The target is holo-[acyl-carrier-protein] synthase, from bacteria.

Target sequence: MIHGIGTDIVKISRIERSLQRTEGFAEKIFVSGEIEYCASKAYPAQHFAANFAMKEAFIKAFGISSAPGMRFHDFALRHYDDGRPFIELGGATKKLFDEKKLKTAHVSISHDTDYAVAFVVIEC

The reference is always the best design so far, and it begins as this binder: MTLKEALKQSDERLQRLIVFFMAISIGSDSKEQIVKNLKSLAETFSDDPEEVERIKRALEEILQ

In silico complex, binder last:
């Protein structure tokens, strides 16, 4: 069954500007492993934007608009050896998943020159 | 207008970002730094000058 679906599209330039102009933006949004992954890419802003779009899509799919325990650090975008993305849950988000009897959060990501998009499906 | 009231009129993404940044910054950042960062987020994530100005005015009132 599907608990929820979320999608988000973001201009890469907005993420690039936030990384430059908002103190601690990367550290507040992403976990260290996500930062290391994105920073290692030929075009880091593109990957940061994709990662950001995933964070937003996940929150929309989960449906918690006012959950004080939900933090961007409590889930992370990871990659299998073949490059396919997956979502790793931790902390309070994993606890909420268990309490609501949710199973897997699936993710798909795409980006073009100017935009990154993410889709998340949470199954239950 | 309070920040809460200004955010209710705002784009959902911007509302989420501002609420999240406030929550994670309280207790670790100064009020001045928090307001500076939130102004930066509004300027970066909005194409609507009225939305940006509304949020910035509410943020200035917090410093007073």
């Amino acid at each position: 069954m599907i608990h929820g679906i979320g999608t988000d599209i973001v201009k890469i330039s907005r993420i690039e500007r936030s990384l430059q102009r908002t103190e601690g933006f990367a550290e507040k949004i992403f976990v260290s492993g996500e930062i290391e992954y994105c920073a290692s890419k030929a075009y880091p802003a593109q990957h940061f934007a994709a990662n950001f779009a995933m964070k937003e899509a996940f929150i929309k799919a989960f449906g918690i608009s006012s959950a004080p325990g939900m933090r961007f650090h409590d889930f992370a975008l990871r990659h299998y050896d073949d490059g396919r993305p997956f979502i790793e849950l931790g902390g309070a988000t994993k606890k909420l998943f268990d309490e609501k009897k949710l199973k897997t959060a699936h993710v798909s990501i795409s980006h073009d020159t100017d935009y990154a998009v993410a889709f998340v499906v949470i199954e239950c | 207008m309070t920040l809460k009231e200004a955010l209710k009129q705002s784009d959902e993404r911007l509302q989420r970002l501002i609420v999240f940044f406030m929550a994670i910054s309280i207790g670790s950042d100064s009020k001045e730094q928090i307001v500076k960062n939130l102004k930066s987020l509004a300027e970066t994530f909005s194409d609507d000058p009225e939305e940006v100005e509304r949020i910035k005015r509410a943020l200035e009132e917090i410093l007073q």

Every structure and every outcome here is computed: each effect comes from an interface score given by a structure prediction model, and no experiment has confirmed any of it.

## T44I

Is the T44I variant worth synthesizing if my goal is tighter predicted binding?

Yes, likely worth it: the model predicts better binding, and T44I joins the reference. Position 44 is in the binder's helix 3, where T44 lies against the target's R14 and R17. I44 keeps both and adds the target's S18. Isoleucine is larger and greasier than threonine, which probably lets it cover more of this surface, including the carbon chains of the arginines.

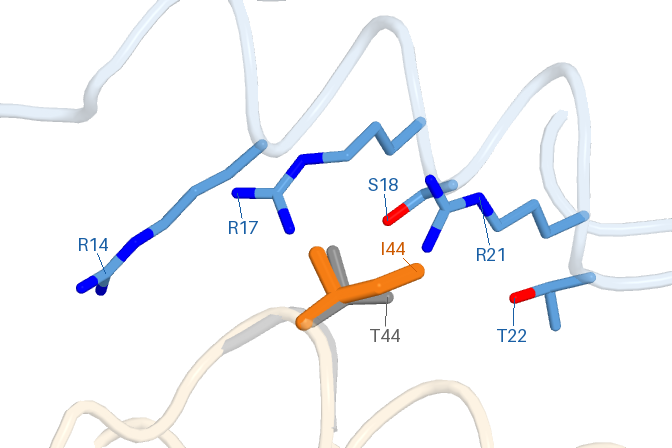
Close-up of T44I, with the old side chain in gray, the new one in orange and target residues, including R14, R17 and S18, in blue. Here and below, any dashes link polar atoms that lie close in one sampled model; the text follows the consensus of the predictions, so the two can differ.

## F20M/I24V

True or false: relative to the reference, F20M/I24V would favor binding to the target.

True, by prediction; the pair is carried forward. Both positions are in the binder's helix 2. F20 touches the target's F72, and M20 touches F72 and I59. V24 keeps I24's contact with the target's K28. Methionine's flexible, greasy side chain plausibly suits the I59 and F72 patch, but the two replacements are made together, so neither can claim the gain.

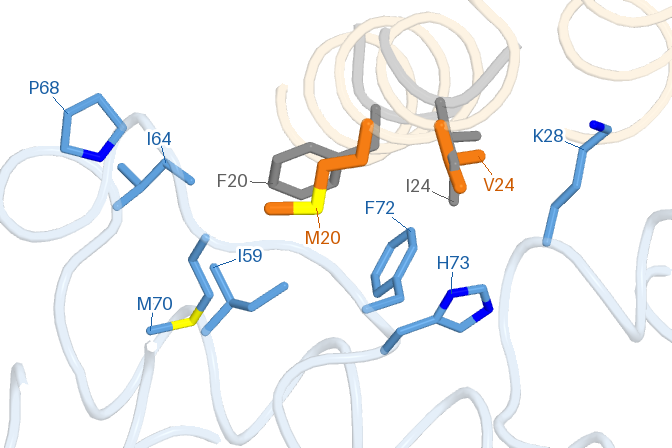
Close-up of F20M and I24V, with target residues including K28, I59 and F72.

## E60R

Tell me whether the E60R variant gains or loses affinity for the target.

It loses affinity, and by a large margin, according to the model; the reference stays. E60 is in the binder's helix 4 and has no lasting contact with the target. With R60, the model no longer settles on a trustworthy way of docking the binder. The contacts do not explain why.

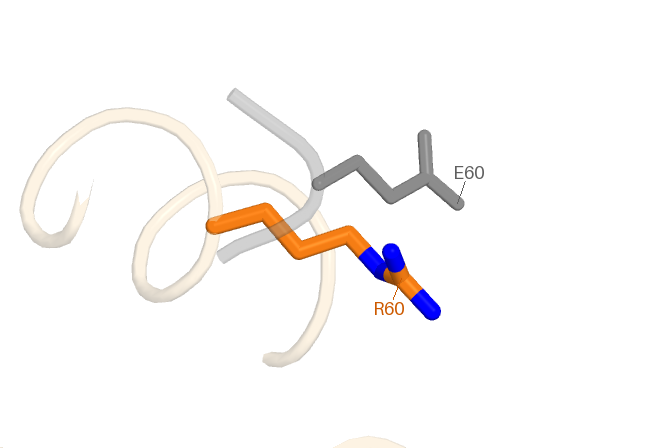
Close-up of E60R, the variant laid onto the earlier design's pose, with no target residue close enough to be drawn.

## F21L/D29F

Is the F21L/D29F variant worth synthesizing if my goal is tighter predicted binding?

No, it is predicted to bind far worse, and the reference is kept. In the reference, F21 in helix 2 sits against the target's T22, F25, K28 and I29, while D29, in the loop that follows, forms a salt bridge with the target's K28. The variant gets no reliable docked structure. Phenylalanine has no charge to pair with K28, which may contribute, but the shared change leaves F21L's part unknown.

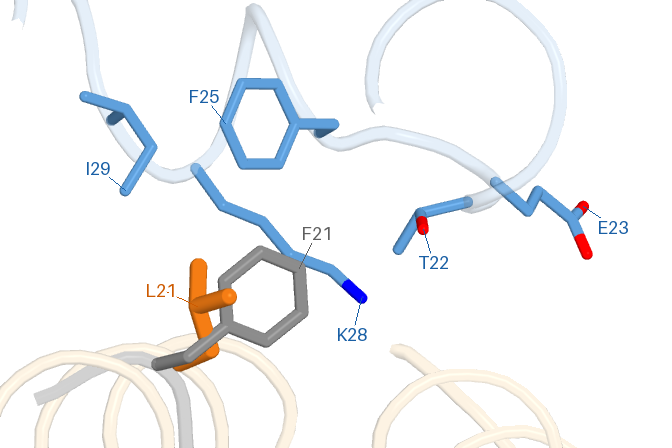
Close-up of F21L, with target residues T22, F25, K28 and I29 among those drawn.

## R13Y/N37L

True or false: relative to the reference, R13Y/N37L would favor binding to the target.

False; it is predicted to disfavor binding strongly, so the reference stands. R13, in helix 2, forms a salt bridge with the target's D8 and uses its side chain to hydrogen-bond the backbone of the target's I9. Y13 has no lasting target contact. N37, in helix 3, touches the target's T22 and bonds the backbone of its E23; L37 touches K28 instead. The whole binder also shifts. Tyrosine lacks the positive charge that D8 attracts, a likely factor, though N37L may share the blame.

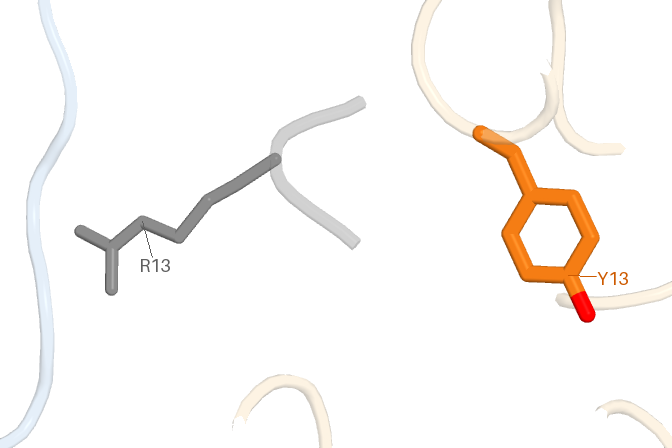
Close-up of R13Y, the old binder laid onto the new pose, with no target residue close enough to be drawn.

## L17I/F21Y

Tell me whether the L17I/F21Y variant gains or loses affinity for the target.

It loses affinity in the prediction, and the reference is unchanged. Both positions are in helix 2. L17 touches the target's F52 and F72; I17 keeps only F52. Y21 gives up F21's contact with the target's T22 but gains a side-chain hydrogen bond to the backbone of E23. With contacts both lost and gained, the model's poses do not settle which replacement does the harm.

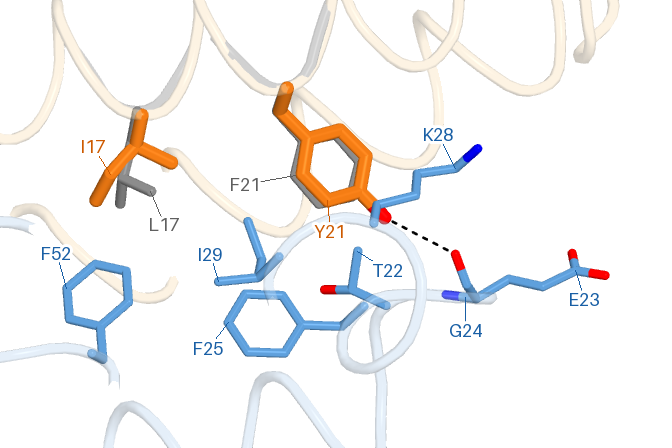
Close-up of F21Y and L17I, with target residues including T22, E23, F25 and F52.

## V52I

Is the V52I variant worth synthesizing if my goal is tighter predicted binding?

No, it is predicted to bind far worse; the reference remains. V52 is in helix 4 and has no lasting contact with the target. Isoleucine is only slightly larger, yet the model can no longer place the binder with any assurance. Nothing in the contacts accounts for so large a drop.

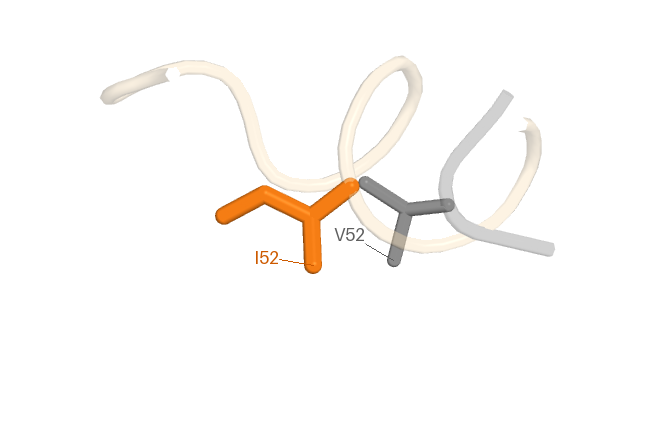
Close-up of V52I, with no target residue close enough to be drawn.

## G27E/F45W

True or false: relative to the reference, G27E/F45W would favor binding to the target.

True, as predicted, and both replacements enter the reference. Position 27, in helix 2, has no lasting target contact as glycine or as glutamate. F45, in helix 3, touches the target's R14, I15 and F52. W45 keeps these, adds V10 and hydrogen-bonds S18. F45's backbone bond to R14 goes, but the backbone of the binder's I44 now makes one. Tryptophan's larger aromatic surface is a plausible reason for the gain, although G27E is not tested separately.

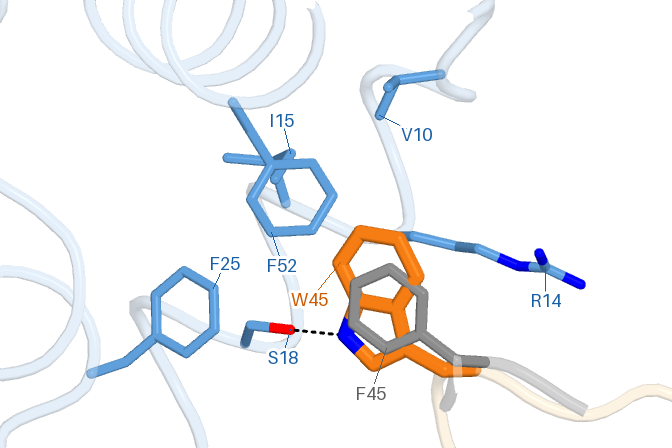
Close-up of F45W, with target residues including V10, R14, I15, S18 and F52.

## K8E

Tell me whether the K8E variant gains or loses affinity for the target.

Neither; predicted affinity is about the same, and the reference stays. K8 is in helix 1 and has no lasting contact with the target, and E8 has none either. Reversing the charge probably matters little here because no target partner is near enough to feel it.

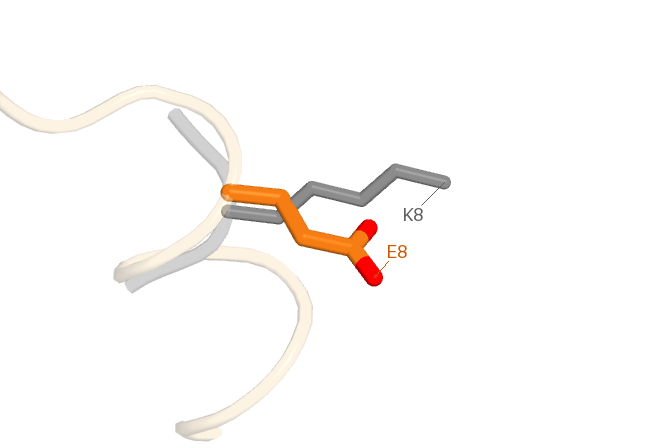
Close-up of K8E, with no target residue close enough to be drawn.

## E12A/L17V

Is the E12A/L17V variant worth synthesizing if my goal is tighter predicted binding?

No, it is predicted to bind worse, so the reference holds. Both positions are in helix 2. E12 has no lasting target contact, and neither does A12. V17 still touches the target's F52, as L17 does, but valine is smaller and may fill the space less well. Nearby, the binder's R16 loses its contact with the target's I59 and comes close to the like-charged K60. E12A could also play a part.

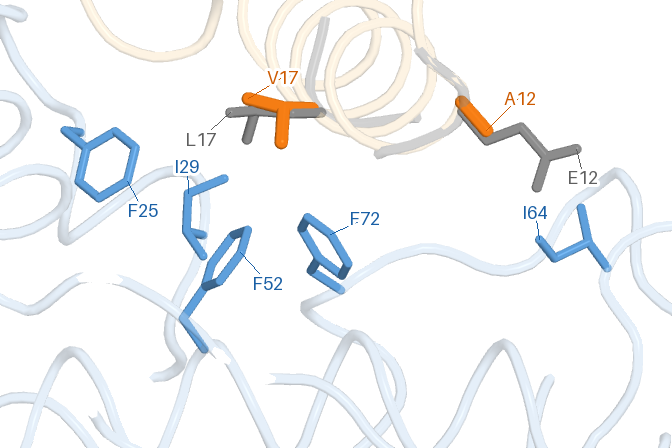
Close-up of L17V and E12A, with target residues including F52, I64 and F72.

## R13K/D29M

True or false: relative to the reference, R13K/D29M would favor binding to the target.

False; the model expects much weaker binding, and the reference is kept. K13 retains the salt bridge with the target's D8 but loses R13's hydrogen bond to the backbone of I9. M29 loses D29's salt bridge with the target's K28 and touches E23 instead. Uncharged methionine cannot replace that pairing, a likely cost, but this variant alone cannot separate the two replacements.

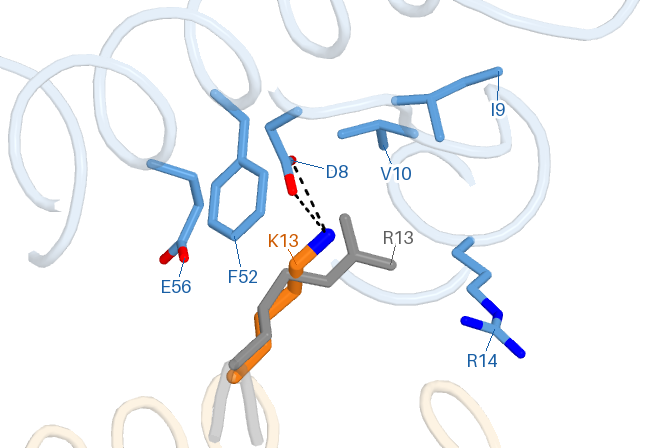
Close-up of R13K, with target residues including D8, I9, F52 and E56.

## A23D/E27M

Tell me whether the A23D/E27M variant gains or loses affinity for the target.

Neither; predicted affinity is about the same, and the reference does not change. Both positions are in helix 2. A23 only grazes the target's R71, whereas D23 forms a salt bridge with it, as opposite charges can. Position 27 has no lasting target contact before or after. The contacts do not show why the new salt bridge brings no predicted gain.

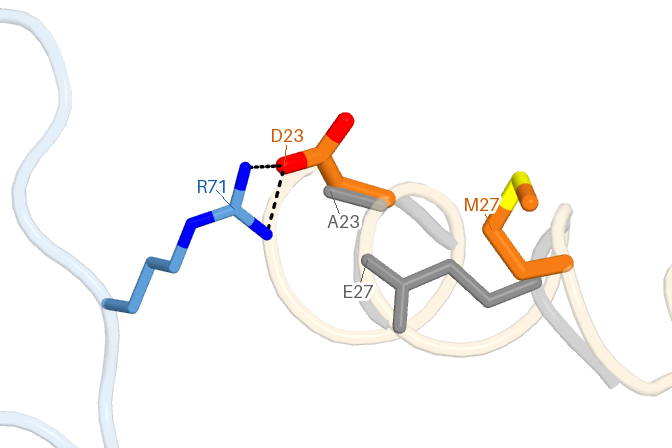
Close-up of A23D and E27M, with the target's R71 drawn.

## R13L/N37T

Is the R13L/N37T variant worth synthesizing if my goal is tighter predicted binding?

No, it is predicted to bind far worse, and the reference stays. L13 has no lasting target contact, so R13's links to the target's D8 and I9 are gone. T37 loses N37's bond to the backbone of the target's E23 and touches K28. The binder shifts, and its R16 now pairs with D8 instead of E56. Leucine cannot offer D8 a positive charge, which probably hurts, though N37T may add to the loss.

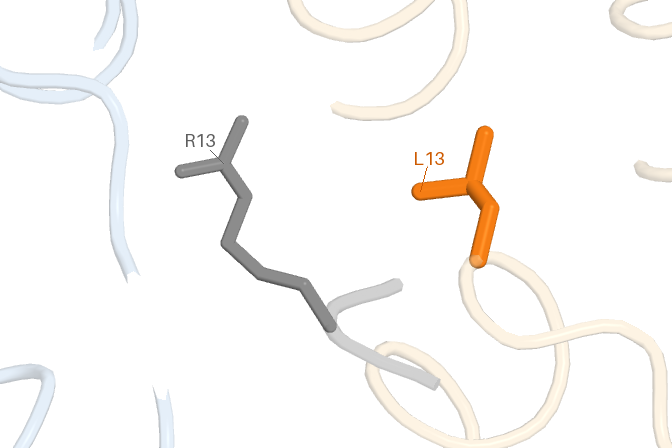
Close-up of R13L, the old binder laid onto the new pose, with no target residue close enough to be drawn.

## I44L/W45Y

True or false: relative to the reference, I44L/W45Y would favor binding to the target.

False; it is predicted to disfavor binding strongly, and the reference is retained. Both positions are in helix 3. In the reference, I44 touches the target's R14, R17 and R21, and W45 touches V10, R14, I15 and F52 and bonds S18. The variant has no dependable docked structure. Tyrosine's smaller aromatic surface may be one reason, but the two effects cannot be separated.

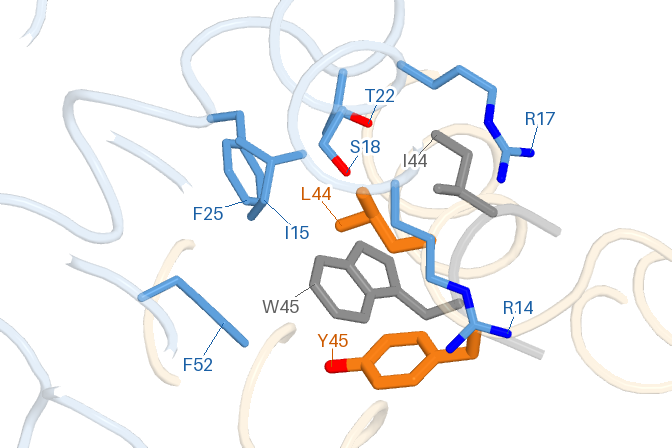
Close-up of I44L and W45Y, the variant laid onto the earlier design's pose, with target residues including R14, I15, R17 and F52.

## S40A/L41I

Tell me whether the S40A/L41I variant gains or loses affinity for the target.

It loses affinity, the model predicts, and the reference stays. Both positions are in helix 3. S40 hydrogen-bonds the target's T22; A40 has no polar group to do so and makes only faint contact. L41 touches the target's T22 and F25, while I41 keeps only T22. The lost hydrogen bond is a plausible cause, as is the lost F25 contact, and the pair does not tell them apart.

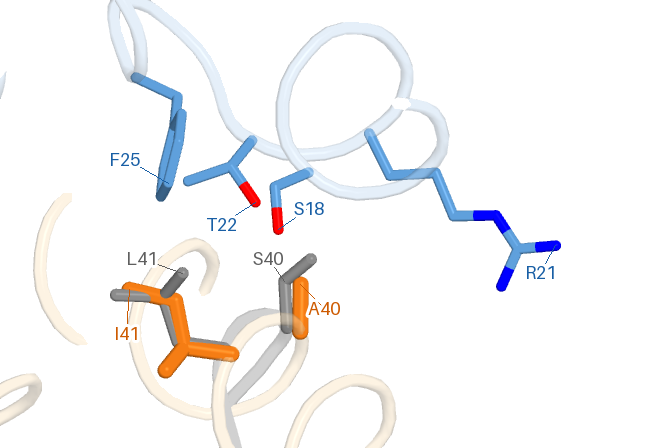
Close-up of L41I and S40A, with target residues S18, R21, T22 and F25.

## I44G

Is the I44G variant worth synthesizing if my goal is tighter predicted binding?

No, it is predicted to bind far worse; the reference remains. I44 touches the target's R14, R17 and R21, and its backbone bonds R14. G44 keeps only a backbone bond, now to R17, and the binder shifts. Glycine has no side chain to cover the arginines, the likely reason for the loss. Here the replacement stands alone, so the predicted drop belongs to it.

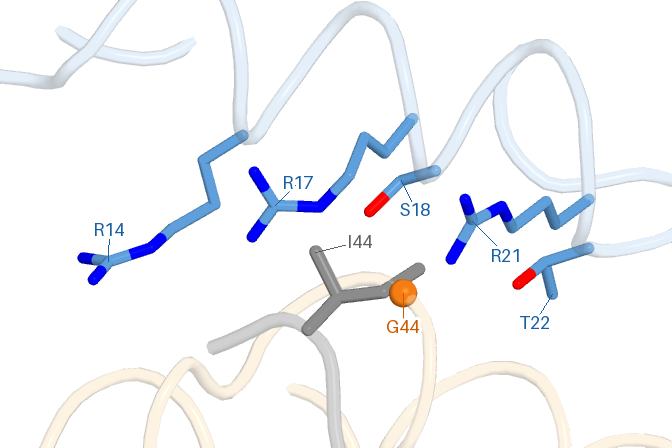
Close-up of I44G, with target residues including R14, R17 and R21.

## R13K

True or false: relative to the reference, R13K alone would favor binding to the target.

False; predicted binding is about the same, so the reference is not replaced. K13 keeps the salt bridge with the target's D8, the side-chain bond to the backbone of I9 and the contact with E56. Lysine carries the same positive charge as arginine, which probably explains why little changes.

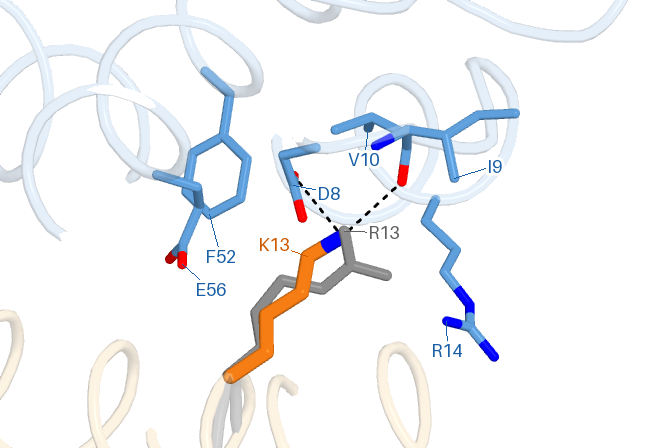
Close-up of R13K, with target residues including D8, I9 and E56.

## The best design

The best design carries T44I, F20M, I24V, G27E and F45W, and its predicted binding is far better than the starting design's.

Final binder sequence: MTLKEALKQSDERLQRLIVMFMAVSIESDSKEQIVKNLKSLAEIWSDDPEEVERIKRALEEILQ

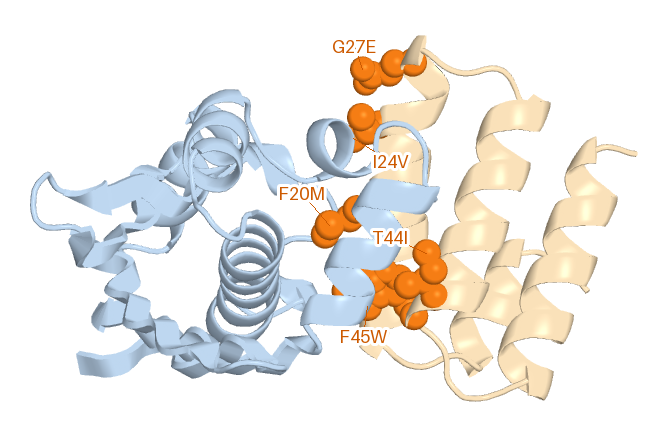
The whole final complex, with the target in pale blue, the binder in pale orange and the side chains that differ from the start as orange spheres.

## What does this target want from a binder?

The predictions favor helices 2 and 3 as the binding face. At position 13 they favor a positive charge facing the target's D8: lysine does about as well as arginine, while tyrosine and leucine come with large losses, each alongside a change at N37. At position 29 they favor keeping aspartate opposite K28. Both replacements there accompany large drops, and since R13K alone is neutral, D29M looks costly, at least in combination with it.

Position 44 wants a greasy side chain with some bulk beside R14 and R17: isoleucine beats threonine, and glycine fails badly in the model. Leucine is tried there only together with W45Y, so its own effect is unknown. At 45, tryptophan is the favored aromatic, though it is never tested alone. Leucine at 17, phenylalanine at 21, and serine and leucine at 40 and 41 are best kept, with the caution that all their replacements come in pairs. Methionine at 20 and valine at 24 are favored together.

What should be avoided? Chiefly, removing the charge at 13 or the bulk at 44. Distance from the target is no guarantee of safety either: K8E is neutral, but E60R and V52I are predicted to be very harmful for reasons the contacts do not reveal. Nor does an added salt bridge ensure a predicted gain, as A23D/E27M shows.